User: The target is acyl-CoA-binding protein from Thiomicrorhabdus: MSTPEPQNLSEALELYNDLYALTSQTQGFPYAEECLLSALYRQATIGDCIGSRPSRKEYFERHKFDVWHELKGMPQEDAEVLFIQELMRVNQELTQTIETTAA
The starting design is an 81-residue minibinder: SSNLRVRFRTLSGEERIFTAEEFADYVEANPDDEDAKELLQELILIFTEGDEEQREQLAKMSAKSLVDAFRYHLADYEAEQ

Structure prediction before any mutation:
């Protein structure tokens, strides 16, 4: 079973917010996946990485920033496509886990 | 590659010395080992100079998320040493 693929960034963000809310009821949104999705979203909306690297103590924001920095040069249109693709992969993993425990 | 070594008593009761990757693999494979997750949290706090606020955030994470954070922040920490 698959959720309809979002056709644009706005629809994708709605799905992301739904997944975020769903996972907040358990152990939160998966860490590495959030870092990548955050970076792709920023690349798609802002473009290349700007601003100062967060401190080590800001470990989560620092990791998100570093992944965004690695995307430097990626066209915003490509980042949007990759954001949607990664989001669908995460959605499938999260819903697949639920389905296996329900059987 | 990291020079970190972790001495830890596993769920079987056997004490081992793990490489960083071996310990990360152990925690991921044994998400019910709360002592292992706690040690991983402590290591992350060392690498990030975190305090109680960060400890509370890490305590809410799954084993998989802790492992992903550990691998990254160990590498980041060692690159600056």
């Amino acid at each position: 079973m698959s959720t309809p693929e979002p056709q644009n960034l706005s629809e994708a963000l709605e799905l992301y917010n739904d997944l975020y809310a769903l996972t907040s009821q358990t152990q939160g949104f998966p860490y590495a996946e959030e870092c990548l999705l955050s970076a792709l979203y920023r690349q798609a909306t802002i473009g290349d990485c700007i601003g100062s690297r967060p401190s080590r103590k800001e470990y989560f924001e620092r990791h998100k920033f570093d992944v965004w920095h690695e995307l430097k040069g990626m066209p915003q249109e490509d980042a949007e496509v990759l954001f949607i693709q990664e989001l669908m992969r995460v959605n499938q993993e999260l819903t697949q886990t639920i389905e296996t425990t329900a059987a | 590659s990291s020079n970190l070594r972790v001495r830890f008593r596993t769920l079987s009761g056997e004490e081992r010395i793990f490489t960083a990757e071996e310990f990360a693999d152990y925690v991921e494979a044994n998400p019910d080992d709360e002592d292992a997750k706690e040690l991983l949290q402590e290591l992350i706090l060392i690498f990030t100079e975190g305090d109680e606020e960060q400890r509370e955030q890490l305590a809410k994470m799954s084993a998989k998320s802790l492992v992903d954070a550990f691998r990254y922040h160990l590498a980041d920490y060692e690159a600056e040493q």
How does it sit?

Advisor: Structures and outcomes here all come from computation, with nothing measured in an experiment. The binder's helix 4 runs along target Y31, A32, H63 and D66, ending in acidic residues that face target R53, R56 and R62. Helices 2 and 3 gather around target K57 and Y59.

User: Take S62Y/Y72K. Binder S62 touches target Q27, while Y72 rests on target H63 and hydrogen-bonds to D66. Where does this design land relative to the start?

Advisor: Far below it, with no reliable binding mode predicted. Losing the aromatic ring or crowding Q27 could each be responsible.

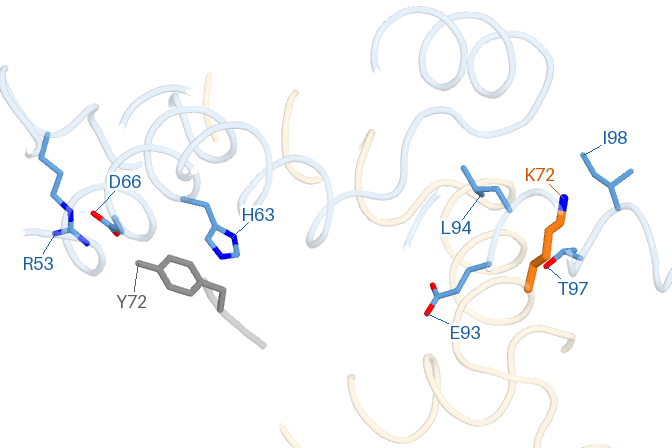
Y72K overlaid on the earlier pose near target H63 and D66, with the old side chain gray, the new one orange and target residues blue. Throughout, dashed lines are the polar contacts of just the one model drawn; a bond that most other predictions lack is treated as absent in the text.

User: Binder H73 hydrogen-bonds to target Y31 and the backbone of Y59. Is H73M expected to increase affinity?

Advisor: No, a decrease is expected. Methionine still lies against Y59 but loses both hydrogen bonds, and several contacts with target K57 go too. Histidine's polar ring probably helps position the binder.

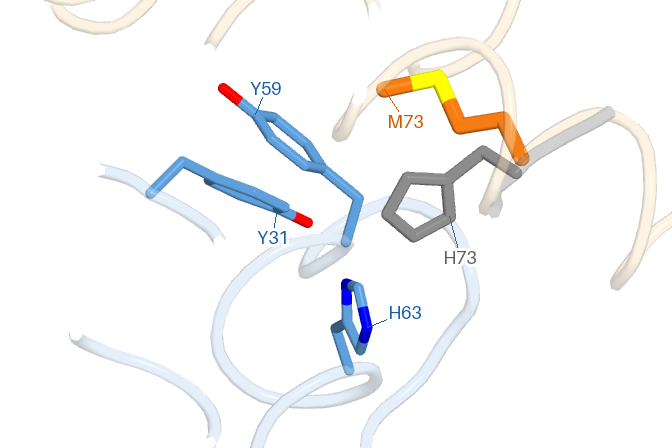
H73M with target Y31, Y59 and H63.

User: Binder F47 only grazes target R56. Is predicted binding worse or better with F47W?

Advisor: Neither; it is about the same. Tryptophan also just brushes R56, so its extra surface apparently goes unused.

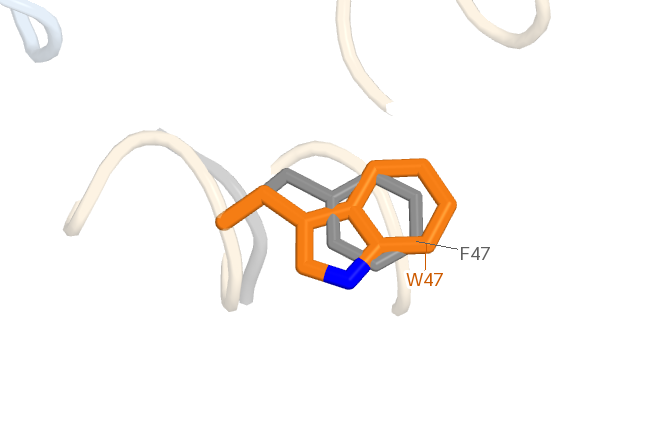
F47W, with no target residue near enough to draw.

User: Binder D68 sits against target A32, near the like-charged E33. Does the D68K design hold on as well as before?

Advisor: No, it is predicted to hold on far less well. Lysine still touches A32 but forms no salt bridge with E33, and binder M61 loses target Y59. These contacts don't explain so large a drop.

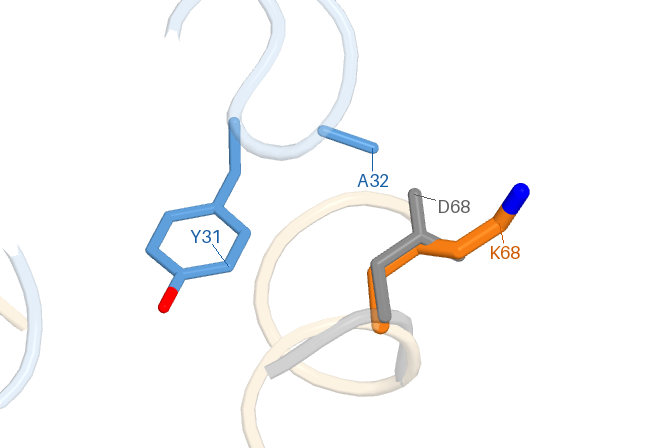
D68K with target Y31 and A32.

User: Binder M61 lies against target Y31 and Y59, and E80 pairs with target R53, R56 and R62. M61A/E80Q would impair recognition. True?

Advisor: True, predicted recognition is badly impaired, and no dependable pose emerges. Hydrophobic bulk and a charge disappear together, so either may matter.

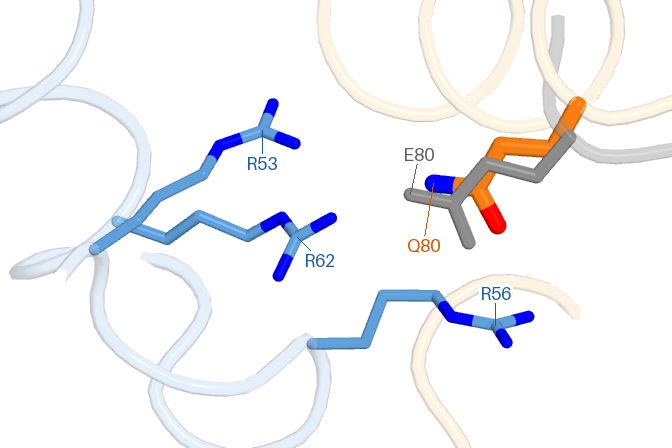
E80Q overlaid on the earlier pose, with target R53, R56 and R62.

User: Binder Q54 touches target K57 and Y59, and A69 touches target Y31. Where does Q54N/A69G land relative to the incumbent, the best design so far?

Advisor: Far below it, without a trustworthy predicted pose. Both side chains shrink, and glycine may also destabilize helix 4.

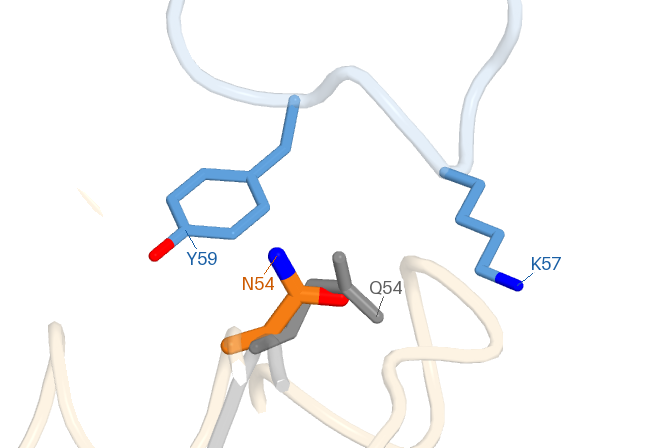
Q54N with target K57 and Y59.

User: Is H73D, replacing the binder histidine bonded to target Y31 and Y59, expected to increase affinity?

Advisor: No, a large decrease is expected, and the placement becomes uncertain. Like methionine, aspartate presumably cannot reproduce histidine's shape and hydrogen bonds, and it may bury a charge as well.

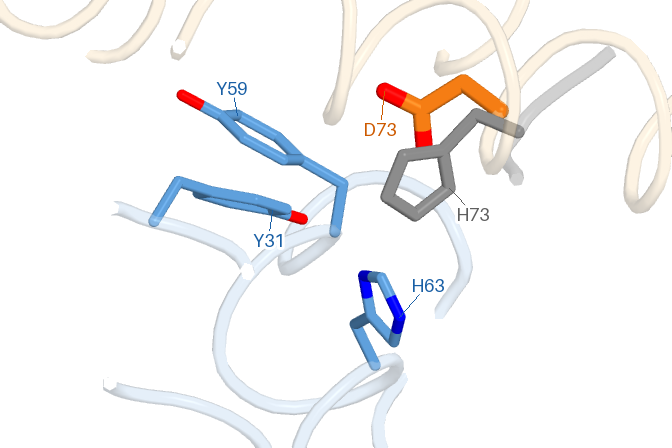
H73D with target Y31, Y59 and H63.

User: Binder T48 touches target Y59 and makes a backbone hydrogen bond with K57, while D68 meets target A32. Is binding worse or better with T48S/D68E?

Advisor: Much worse in the prediction, which finds no convincing pose. Both changes look conservative, but a lost methyl or a longer acid near target E33 could spoil the fit.

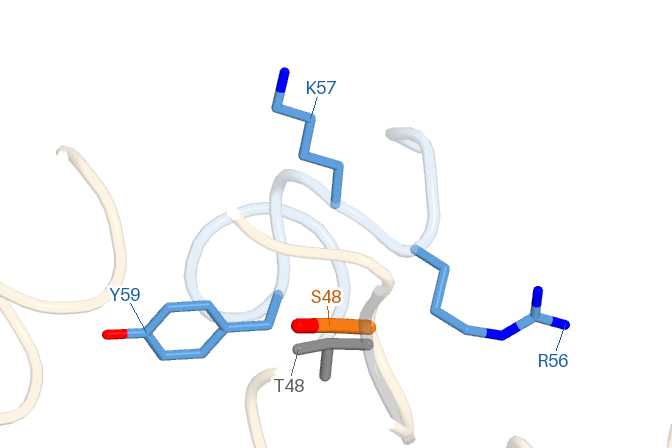
T48S with target R56, K57 and Y59.

User: Binder L58 rests on target Y59, and D76 forms salt bridges with target R53 and R62. Does L58W/D76K hold on as well as before?

Advisor: No, it is predicted to hold on less well. The binder adopts a different pose, where neither new residue keeps a consistent contact. Tryptophan may be too bulky, or the arginines may repel lysine.

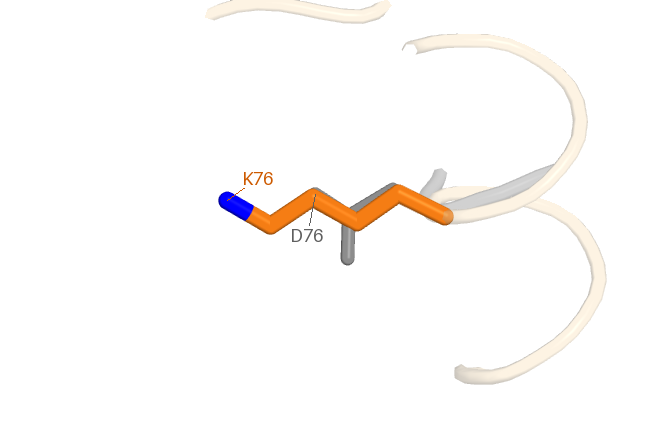
D76K with the old binder overlaid on the new pose and no target residue near enough to draw.

User: Q54V replaces the binder glutamine touching target K57 and Y59. It would impair recognition. True?

Advisor: Not true; recognition is predicted to improve, making this the incumbent. Valine keeps only the Y59 contact, where a compact nonpolar group plausibly suits the ring. Binder E49 now touches target K57, while binder D51 loses its salt bridge there.

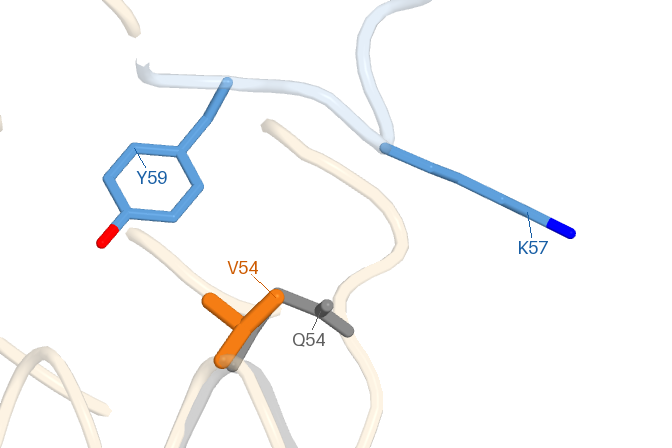
Q54V with target K57 and Y59.

User: Binder E80 pairs with target R53, R56 and R62. Where does E80S land relative to the incumbent?

Advisor: Below it in predicted binding. Serine manages only a hydrogen bond to R56, suggesting that the arginine cluster favors a negative charge here.

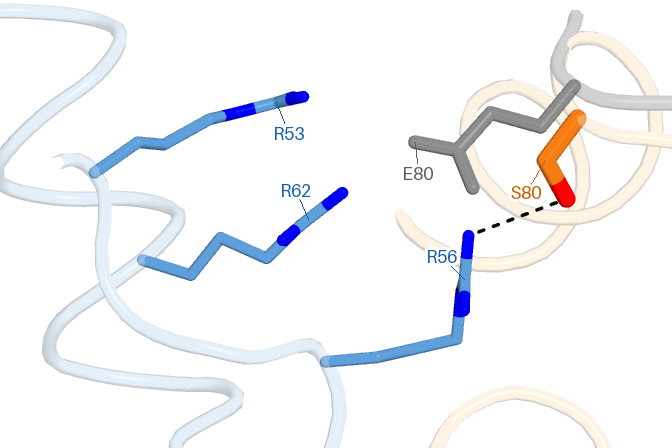
E80S with target R53, R56 and R62.

User: Binder E49 forms a salt bridge with target R56 and touches K57. Is E49D expected to increase affinity?

Advisor: No, essentially no change is expected, and the incumbent stays. Aspartate loses R56 and only skims K57, so that salt bridge seems dispensable.

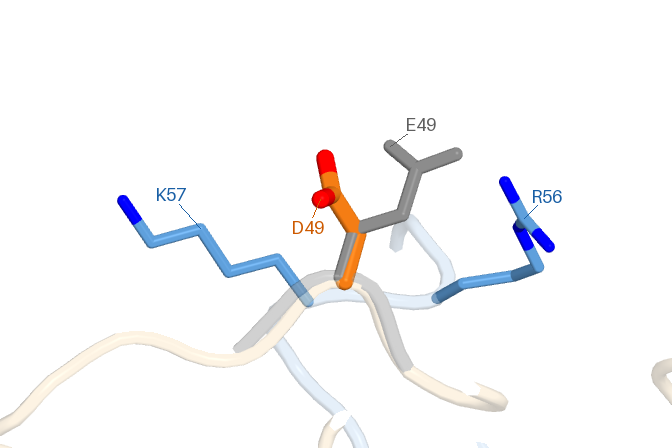
E49D with target R56 and K57.

User: E49D/A69W shortens the same acid and replaces the binder alanine against target Y31. Is binding worse or better?

Advisor: The prediction is far worse, with no credible pose. Since E49D alone is neutral, tryptophan is the likely cause, probably too large for the space beside Y31.

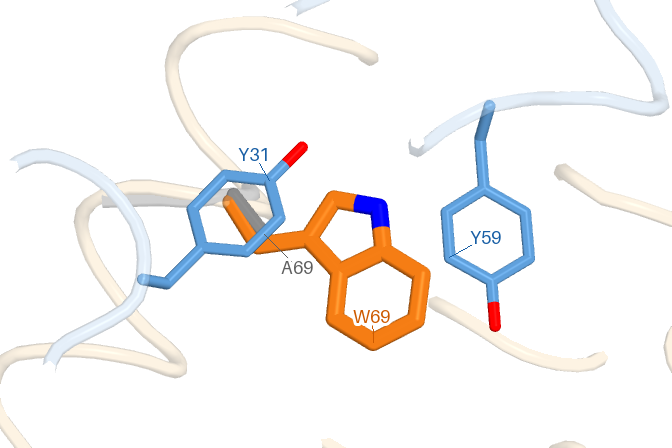
A69W with target Y31 and Y59.

User: Binder K64 pairs with target E33, and D76 with target R53 and R62. Does K64R/D76T hold on as well as before?

Advisor: No, its predicted hold is weaker. Arginine preserves the E33 salt bridge, whereas threonine scarcely reaches R53. That points toward the lost aspartate, though neither change is tested alone.

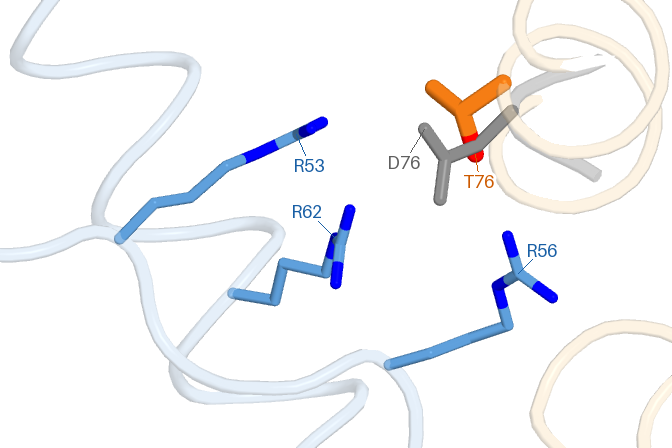
D76T with target R53, R56 and R62.

User: Binder E49 contacts target R56 and K57, and binder Q57 hydrogen-bonds to target Y59. E49D/Q57E would impair recognition. True?

Advisor: Not true; predicted recognition improves, and this becomes the incumbent. Binder E57 keeps the Y59 hydrogen bond, perhaps strengthened by its charge, and D49 forms a salt bridge with target K57. E49D alone is neutral, so the gain seems to need Q57E, by itself or in combination.

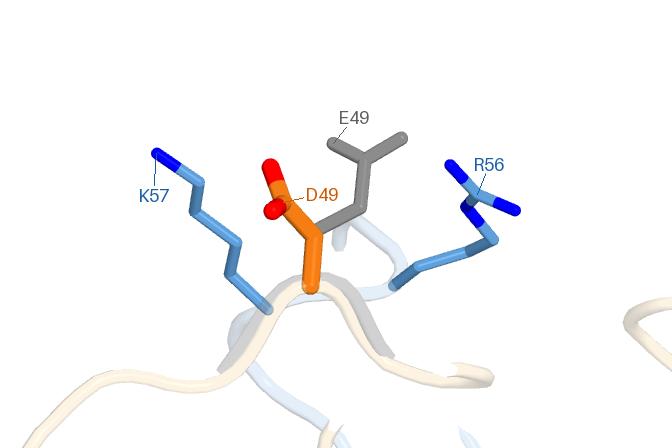
E49D with target R56 and K57.

User: Binder D76 pairs with target R53 and R62, close to target D66. Where does D76E land relative to the incumbent?

Advisor: Far below it in the prediction. Glutamate keeps both salt bridges and presses against R62, while binder Y77 loses target R56. Charge alone seems insufficient, and the extra length may disturb the fit.

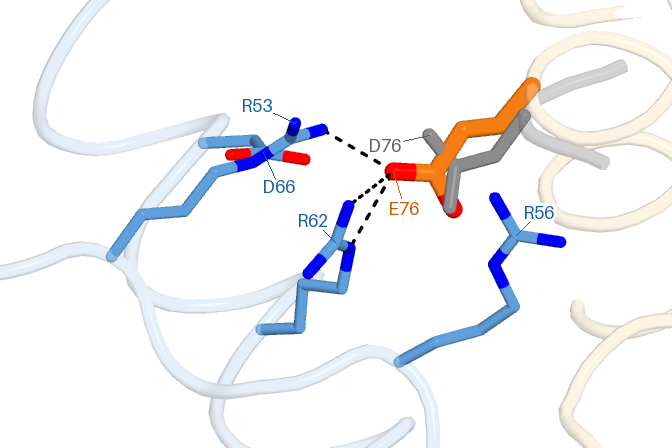
D76E with target R53, R56, R62 and D66.

User: Is D76N, at that same arginine-facing binder position, expected to increase affinity?

Advisor: No, a steep decrease is expected, with no reliable pose. Asparagine matches aspartate's size but is neutral, so this site appears to need both short reach and negative charge.

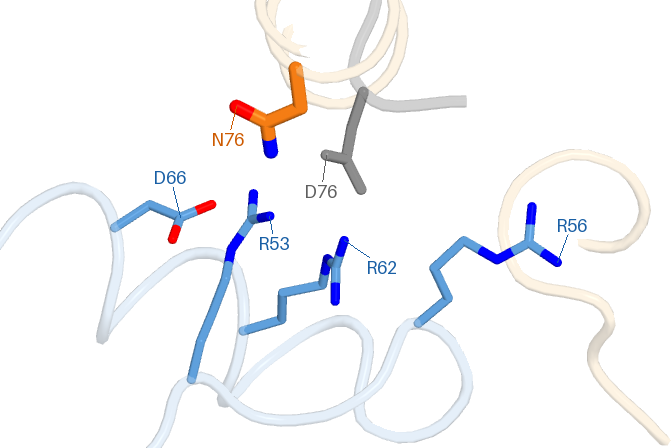
D76N overlaid on the earlier pose, with target R53, R56, R62 and D66.

User: Binder L40 has no consistent target contact, while T48 touches target Y59 and bonds to K57 through the backbone. Is binding worse or better with L40M/T48V?

Advisor: Better, as predicted, so the incumbent takes both changes. M40 also makes no lasting contact, and V48 keeps Y59 without the backbone bond. Swapping a hydroxyl for a methyl may suit the ring, though an indirect effect of M40 remains possible.

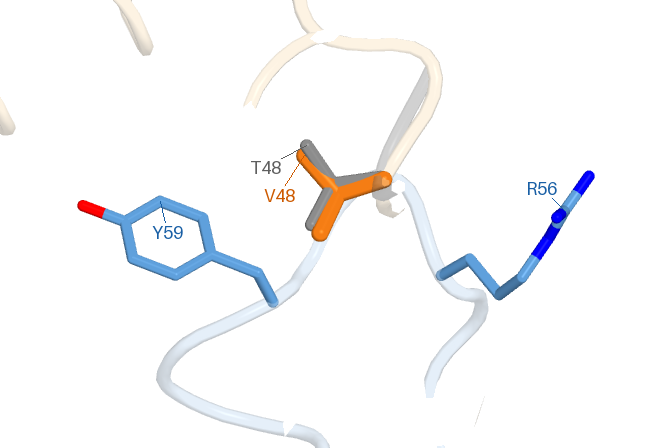
T48V with target R56 and Y59.

User: Binder V48 rests on target Y59, and Y72 contacts target H63 and D66. Does V48T/Y72L hold on as well as before?

Advisor: No, the predicted hold is far weaker and the pose uncertain. Earlier incumbents dock with T48, so suspicion falls mainly on leucine, which lacks tyrosine's ring and hydroxyl, though the changes are not separated.

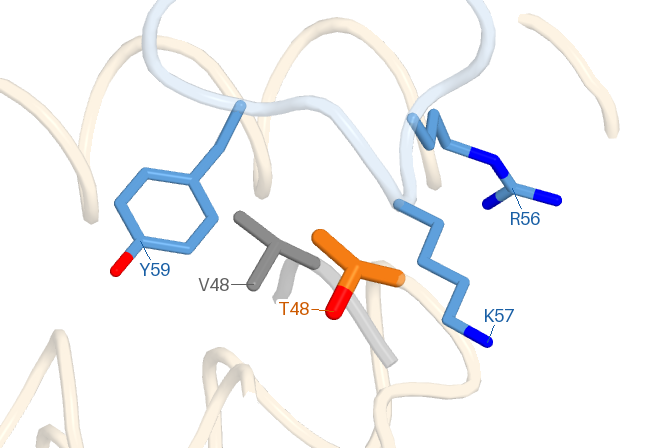
V48T with target R56, K57 and Y59.

User: Which design is best overall, and what does this target want?

Advisor: The best carries L40M/T48V/E49D/Q54V/Q57E, with a confidently modelled interface and predicted binding far better than the start: SSNLRVRFRTLSGEERIFTAEEFADYVEANPDDEDAKELMQELILIFVDGDEEVREELAKMSAKSLVDAFRYHLADYEAEQ

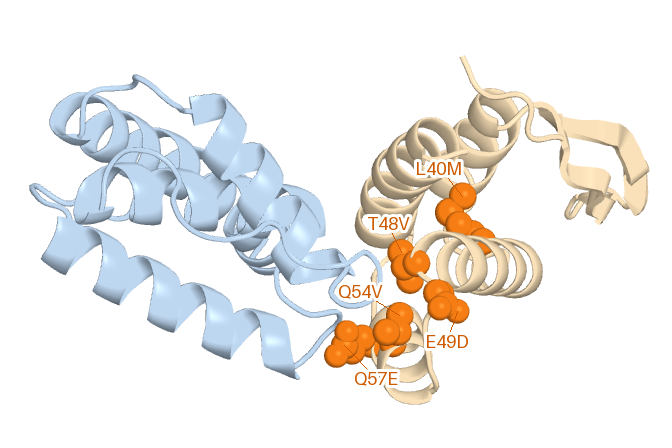
The final complex, with the target pale blue, the binder pale orange and changed side chains as orange spheres.

The predictions favor nonpolar packing around target Y59, from binder V48, V54, L58 and M61, with E57 supplying a hydrogen bond. They favor histidine at binder 73, linking target Y31 and Y59, and a small alanine at 69. Binder Y72 appears worth keeping against target H63 and D66, although it is only ever changed in pairs.

The target's basic patch favors acids: specifically aspartate at binder 76 for R53 and R62, glutamate at 80 for R56 and R62, and, less critically, an acid at 49 near K57. The predictions argue against bulk at binder 69, neutralizing 76 or 80, lengthening 76, and putting lysine at 68, however inviting target E33 looks.